# Mutating a minibinder against an IS200-like transposase domain protein

The target was the transposase IS200-like domain-containing protein from Methanomicrobia.

Target sequence: MYNINYHMVWSTKYRKKVLTGEIADFLKQLHERIATEKGVTLAEQEVMPDHVHLFVTAHPKFSPSNFVKIFKGITAKELFEKFPLLRSKMYHRGHLWNPSYYCGTMGDVTKDVILKYIEMQKVKDDSPEIA

Starting binder: DEEEEMTPEEKKLYKKLAKQMAKKLMRMQKKVERLAKKGDPKAAALKALSNQIGMHFATFLIVPPPSKLPKMEALVNMQ

The predicted pose of the binder on its target:
């Protein structure tokens, strides 16, 4: 059995450029802690002002969708607790992250991103795109 | 920094670019497969380039142009 290298991307709600300075530093620490607690290797991460990239090595049995939910849930909760001003920047709605995400393997980036594109085409007619 | 909703023209351009990038990556994927089947060492280089373009495309798909912020409103988005 072998590990899989994942690339994950998601953005802040409303694409607010709030992931800077101390917030970005703490978020990176949170990502490392969560990866350790969940038994996965965080090979690399990039935090941009309005989105994140996580490069994770994990056992094939991990569900990417559940893993993304765990990361989003814990980071949103702890960031809001540590940085009260962030709540006002996010309009006191309690939503740090957009619901959509990308998750694909590093070995098949092209295949996985094309599948994501096709998936998004099927959903657009029923659900307005949320930035 | 304020977000704005995409205009109809911007939505059209976004959809056009996404379709063009998807087609490009599909063509590159087929070429990588052909070269790899022949054992051509260029397959690895082309796959690396395709992965780089794919990572940019993934970002483009997830981080669309800024949209106008909903005023204290997230429920209309069916979350």
């Amino acid at each position: 059995m072998y590990n899989i290298n994942y690339h994950m991307v998601w953005s802040t709600k409303y694409r607010k450029k709030v992931l800077t300075g101390e917030i970005a530093d703490f978020l990176k620490q949170l990502h490392e802690r969560i990866a350790t607690e969940k038994g996965v290797t965080l090979a690399e991460q990039e935090v941009m002002p309005d989105h994140v990239h996580l490069f994770v090595t994990a056992h094939p049995k991990f569900s990417p969708s559940n893993f993304v939910k765990i990361f989003k849930g814990i980071t949103a909760k702890e960031l809001f607790e540590k940085f009260p001003l962030l709540r006002s920047k996010m309009y006191h709605r309690g939503h740090l992250w957009n619901p959509s995400y990308y998750c694909g393997t590093m070995g098949d980036v092209t295949k996985d991103v094309i599948l994501k594109y096709i998936e998004m085409q099927k959903v657009k007619d029923d659900s307005p795109e949320i930035a | 920094d304020e977000e704005e909703e995409m205009t109809p023209e911007e939505k059209k351009l976004y959809k056009k670019l996404a379709k063009q990038m998807a087609k490009k990556l599909m063509r590159m994927q087929k070429k990588v497969e052909r070269l790899a089947k022949k054992g051509d060492p260029k397959a690895a280089a082309l796959k690396a380039l395709s992965n780089q373009i794919g990572m940019h495309f993934a970002t483009f798909l997830i981080v669309p142009p800024p949209s106008k912020l909903p005023k204290m409103e997230a429920l209309v988005n069916m979350q």

All structures and binding effects described here were computed, not measured.

## Trial 1: E3Y and F57V

Engineered into the starting design, our first template, E3Y and F57V sharply loosened predicted binding. Binder F57, on helix 2, had packed against target V113 and Y117, while loop residue E3 only grazed target Y14. The variant had no reliable pose and was dropped. Losing the aromatic ring seemed the likelier cause, though the mutations were not separated.

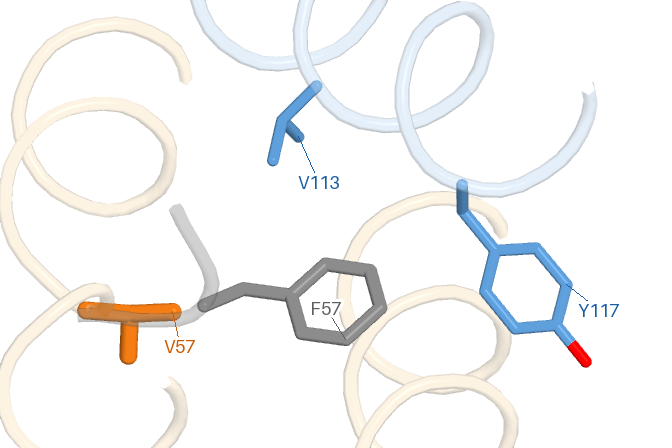
F57V laid onto the earlier pose, with the old side chain gray, the new one orange, and target V113 and Y117 blue. In every panel, a dashed line is a polar contact in that particular model; only those that persist from model to model count as bonds in the text.

## Trial 2: T59K and L69F

The predicted effect of T59K and L69F was strongly unfavorable, so the template stood. Binder T59 had rested against target H51, and L69, on helix 3, had brushed target Y14. No trustworthy pose emerged; a long, charged lysine may have fitted poorly where threonine met the target's strand.

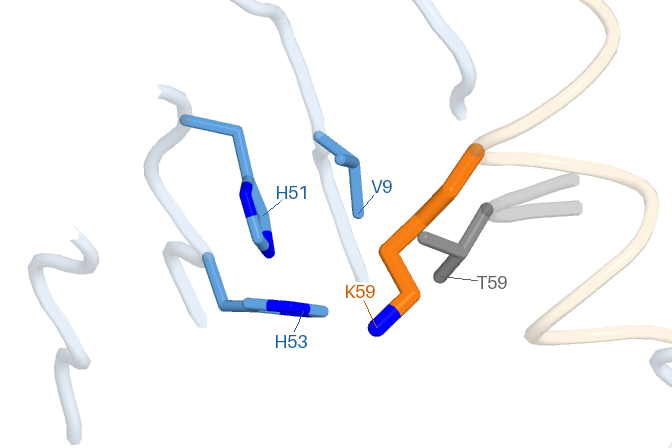
T59K beside target V9, H51 and H53.

## Trial 3: V63I and P64E

With V63I and P64E swapped in, the design was expected to bind much like the template. Binder V63 had touched target S11, R15 and H51; isoleucine kept the last two and added a backbone hydrogen bond to R15. In the following loop, E64 replaced proline's glancing contact with R15 by a salt bridge and a backbone hydrogen bond. The extra bonds brought no evident benefit, and neither mutation was kept.

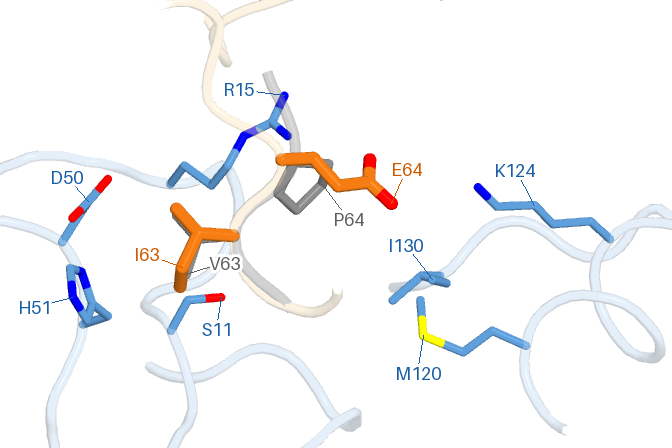
V63I and P64E near target S11, R15 and H51.

## Trial 4: E3L and E73I

E3L and E73I were worth a look, because they left modelled binding about where it was. Binder position 3 lost its faint contact with target Y14, and position 73, on helix 3, had no stable partner before or after. The pose shifted: binder M55 and T59 gained target M106 and H53 respectively, while V63 lost target R15. The template was unchanged.

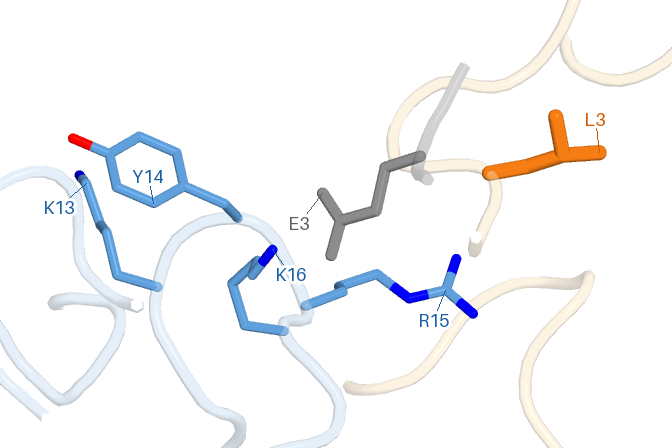
E3L near target Y14 and R15.

## Trial 5: M72Q

Introduced into the template, M72Q weakened predicted binding and was discarded. Binder M72, on helix 3, had no persistent target contact and the variant's pose was uncertain, so contacts did not explain the loss. Methionine may have supported the binder's own fold.

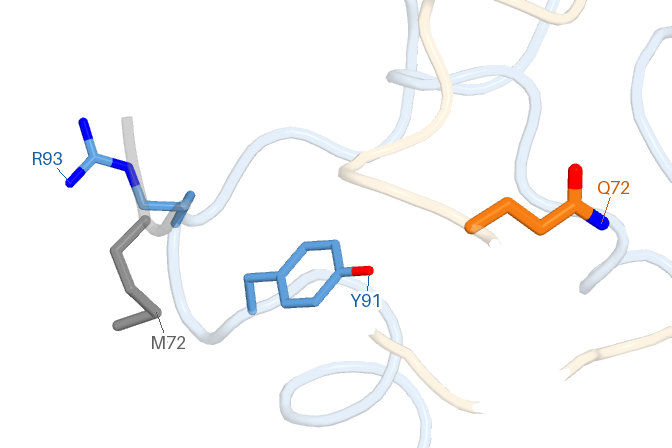
M72Q laid onto the earlier pose, with target Y91 and R93.

## Trial 6: I62H and V63I

For I62H with V63I, the computed effect was very unfavorable. Binder I62 had nestled against the target aromatics W10, Y101 and Y102, with V63 alongside on target S11, R15 and H51. The variant could not be placed reliably and was set aside. Since V63I had been tolerated beside P64E, suspicion fell on the more polar histidine.

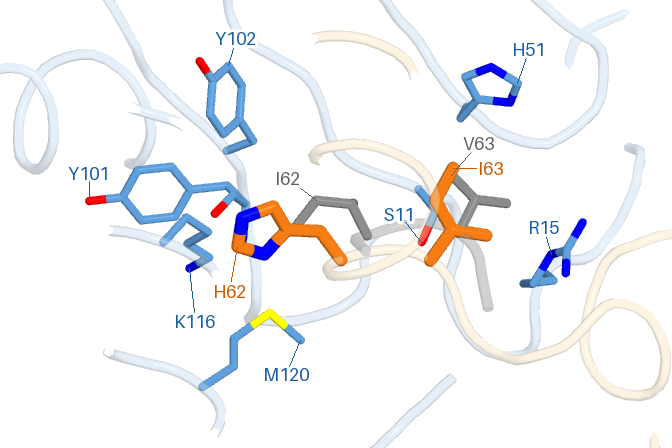
I62H and V63I laid onto the earlier pose, near target R15, H51, Y101 and Y102.

## Trial 7: E3N and K68L

Swapping in E3N and K68L gave a stronger predicted binder, which became the template. Binder N3 grazed target R15 instead of Y14, and position 68, on helix 3, still made no steady contact. Elsewhere, binder M55 traded target H7 for M106, and T59 gained target H53. The same gains had appeared in trial 4 without benefit, so the contacts left this improvement unexplained.

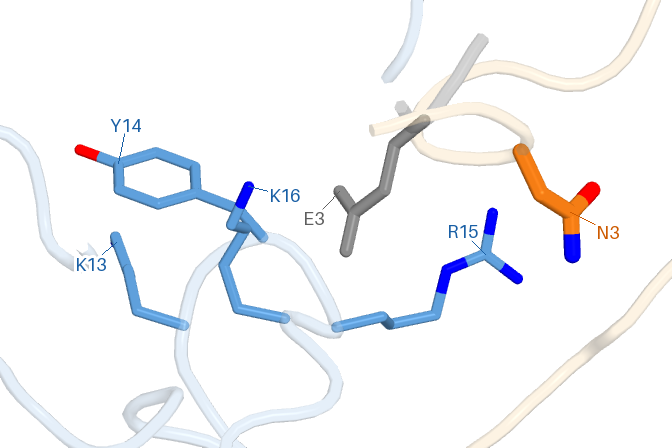
E3N near target Y14 and R15.

## Trial 8: L49K and P64G

L49K and P64G merited attention, because they improved predicted binding. Binder position 49, on helix 2, had no stable target partner as either residue. Glycine gave up proline's packing against target R15, but neighboring V63 gained a backbone hydrogen bond to that arginine, while binder L61 lost target K116. A freer loop may have let the backbone settle, although neither mutation could be credited alone. Both joined the template.

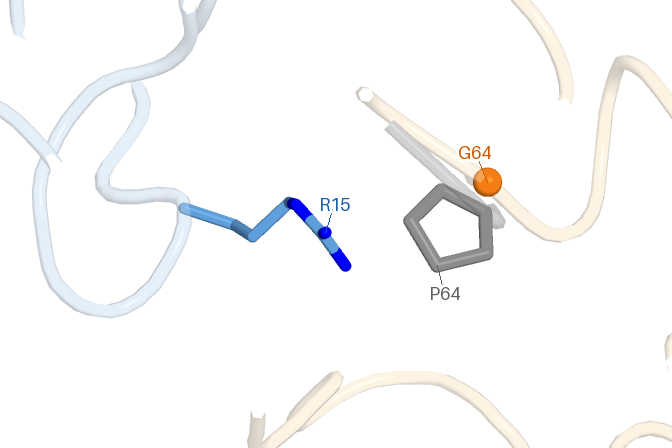
P64G beside target R15.

## Trial 9: S50N and L61V

Built into this template, S50N and L61V greatly loosened modelled binding and were rejected. On helix 2, binder S50 had hydrogen-bonded to target T110, and L61 had lain against target Y117 and M120. The new pose was unreliable, but asparagine may have been too large, or valine too short and too unfavorable in a helix.

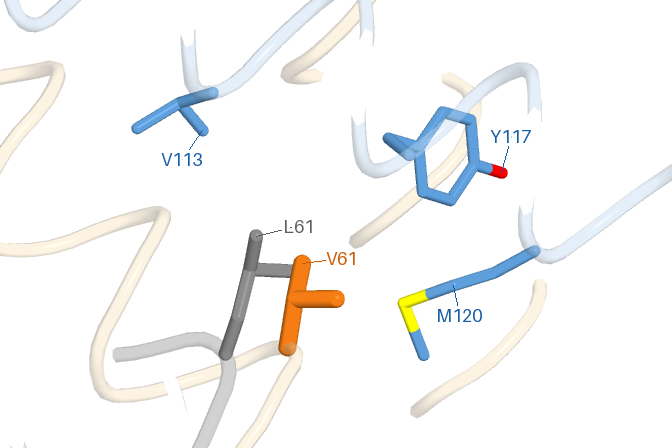
L61V with target V113, Y117 and M120.

## Trial 10: S50A and M55E

The prediction for S50A and M55E came out heavily unfavorable, and the template stayed. Alanine removed the hydroxyl from the binder serine that had bonded to target T110. Glutamate put a charge where binder M55 had met the largely hydrophobic target patch of H7, F55, M106 and V109. Either could have been costly, and there was no dependable pose to consult.

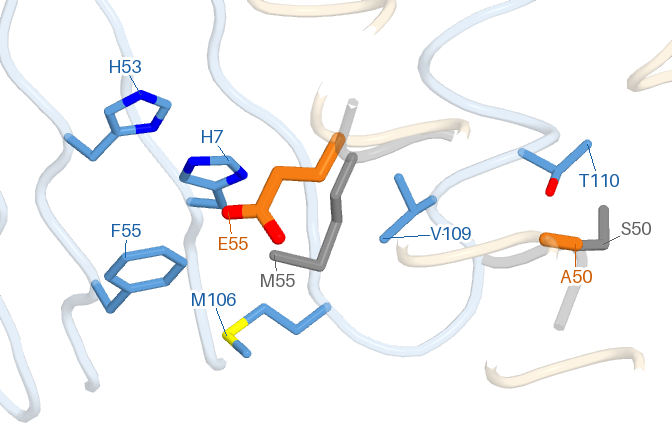
M55E and S50A near target H7, F55, M106, V109 and T110.

## Trial 11: G54S and I62E

With G54S and I62E in place, the design ended up a weaker predicted binder and was not kept. Binder G54 had skimmed target V109 and V113; serine packed against V109 and T110 and hydrogen-bonded to T110, while binder N51 lost its hydrogen bonds to both. Binder E62 retained most of isoleucine's contacts but lost target W10, gaining a hydrogen bond to target S100 and a salt bridge to K116. These new bonds perhaps failed to repay a partly buried charge or the disruption at N51.

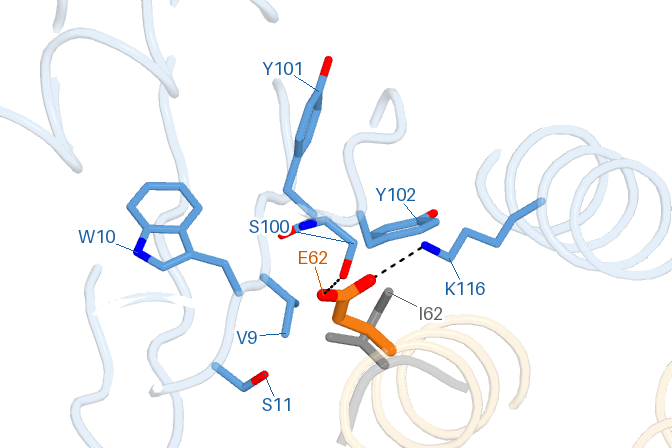
I62E among target W10, S100, Y101, Y102 and K116.

## Trial 12: F57I and L61H

F57I and L61H deserved a look, because they severely impaired computed binding. Binder F57 and L61, a helical turn apart, had together covered target V113, Y117 and M120. A smaller branched residue and a polar ring plausibly spoiled that hydrophobic fit, though no credible pose showed how. The template was retained.

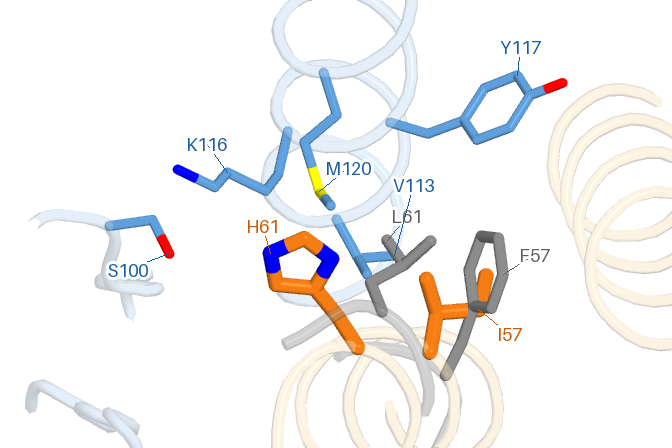
L61H and F57I laid onto the earlier pose, against target V113, Y117 and M120.

## Trial 13: L25Y and I62M

Put into the template, L25Y and I62M weakened predicted binding drastically, and neither was carried forward. Binder L25, on helix 1, had contacted target T110 and I114, while I62 sat against target V9, W10, Y101 and Y102. The variant's placement was uncertain. Tyrosine may have been too bulky, or flexible methionine a poor match for isoleucine's shape.

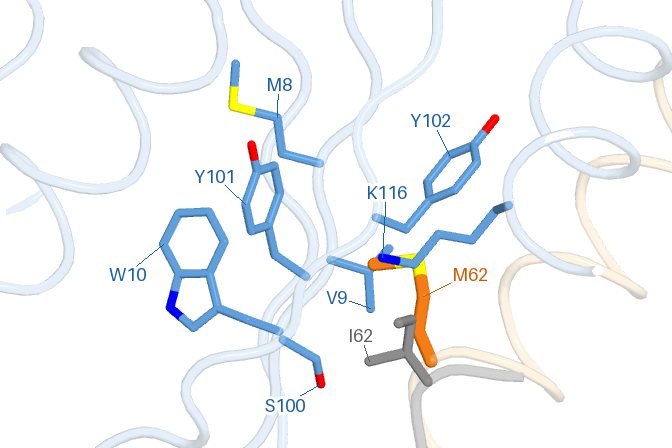
I62M laid onto the earlier pose, near target V9, W10, Y101 and Y102.

## Trial 14: E5A and F57M

The modelled effect of E5A and F57M was strongly unfavorable, leaving the template as it was. Binder E5, in a loop, had no lasting target contact, which pointed toward the loss of F57 from target V113 and Y117. Hydrophobicity without the ring seemed insufficient, although no reliable pose confirmed this.

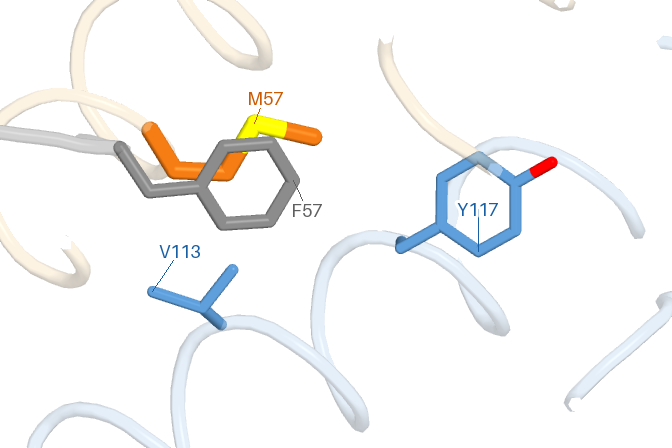
F57M against target V113 and Y117.

## Trial 15: N3R and V63R

Swapping in N3R and V63R produced a much weaker predicted binder, which was dropped. Binder N3 had brushed target R15, while V63 made a backbone hydrogen bond to it and leaned on target H51. The new pose was unresolved; charge repulsion from R15 and crowding at position 63 were both plausible.

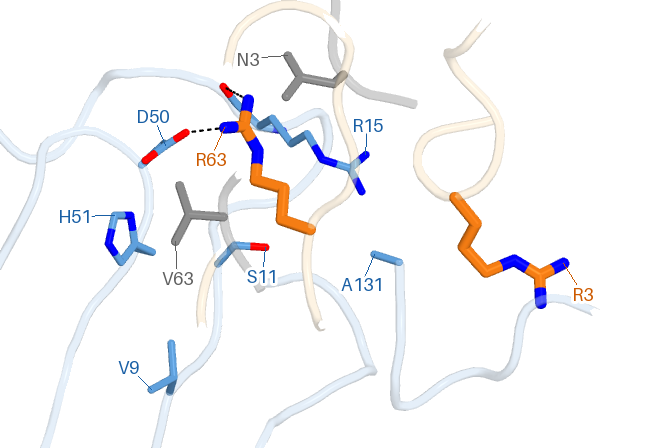
V63R and N3R with target S11, R15, D50 and H51.

## Trial 16: P65S

P65S was worth examining, because it improved predicted binding, and it entered the template. Binder P65, in the loop after helix 2, had no steady target contact, whereas serine just reached target D50. So light a touch hardly explained the gain; releasing proline's backbone constraint may have helped.

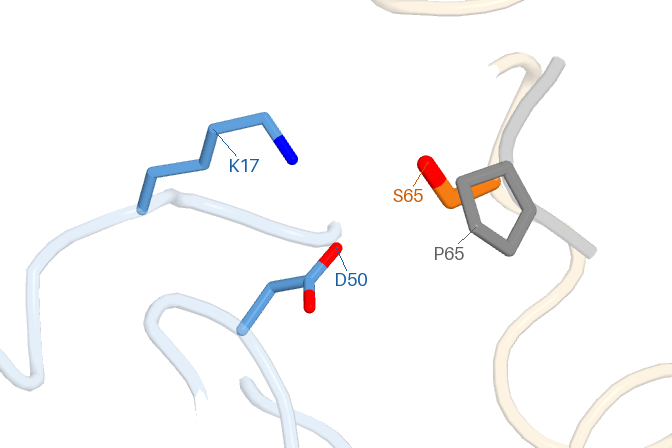
P65S near target K17 and D50.

## Trial 17: A22L

Engineered into that template, A22L greatly loosened predicted binding and was rejected. Binder A22, on helix 1, had sat against target Y117. Leucine also reached target I114, but binder L25 and M26 both lost I114, and N51 lost a hydrogen bond to target T110. The larger side chain apparently wedged its neighbors off the target helix.

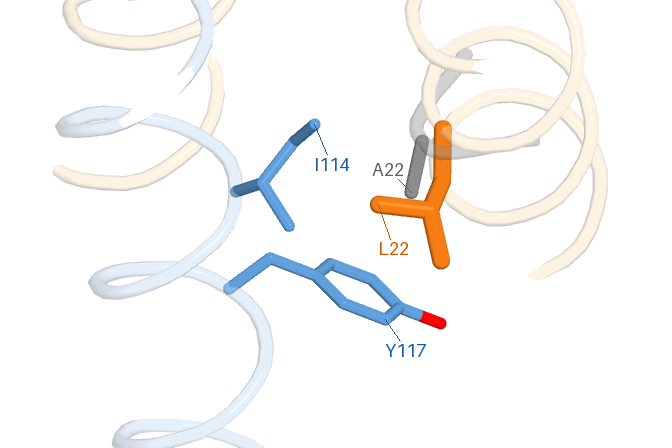
A22L against target I114 and Y117.

## The resulting design

The best design carried E3N, L49K, P64G, P65S and K68L. It was predicted to bind far better than the start, with a confidently modelled interface.

Final binder: DENEEMTPEEKKLYKKLAKQMAKKLMRMQKKVERLAKKGDPKAAALKAKSNQIGMHFATFLIVGSPSLLPKMEALVNMQ

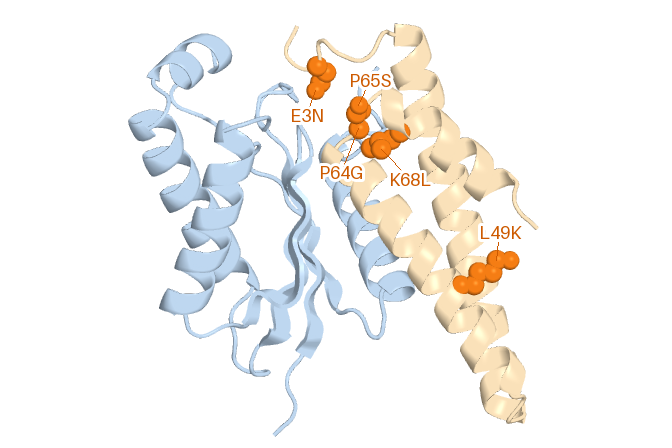
The final complex, with the target pale blue, the binder pale orange and the side chains that differ from the start as orange spheres.

## What this target wants from a binder

The predictions favored preserving a close hydrophobic fit along the target helix from T110 to M120. On the binder, that meant a small alanine at 22, an aromatic ring at 57 and leucines at 25 and 61, supported by A18 and M26, with S50 and N51 hydrogen-bonding around target T110. Toward the target's strands and loops, they favored keeping binder M55 on the hydrophobic patch, I62 among the aromatics, and compact T59 and V63 against target H51.

Added bulk at binder position 22 was disfavored, as was glutamine at 72. Variants with a charge at 55, 59, 62 or 63 also lost ground, though each carried a second mutation. The predicted gains came from the periphery, including the loop after helix 2, where the better designs had small, flexible residues in place of prolines 64 and 65.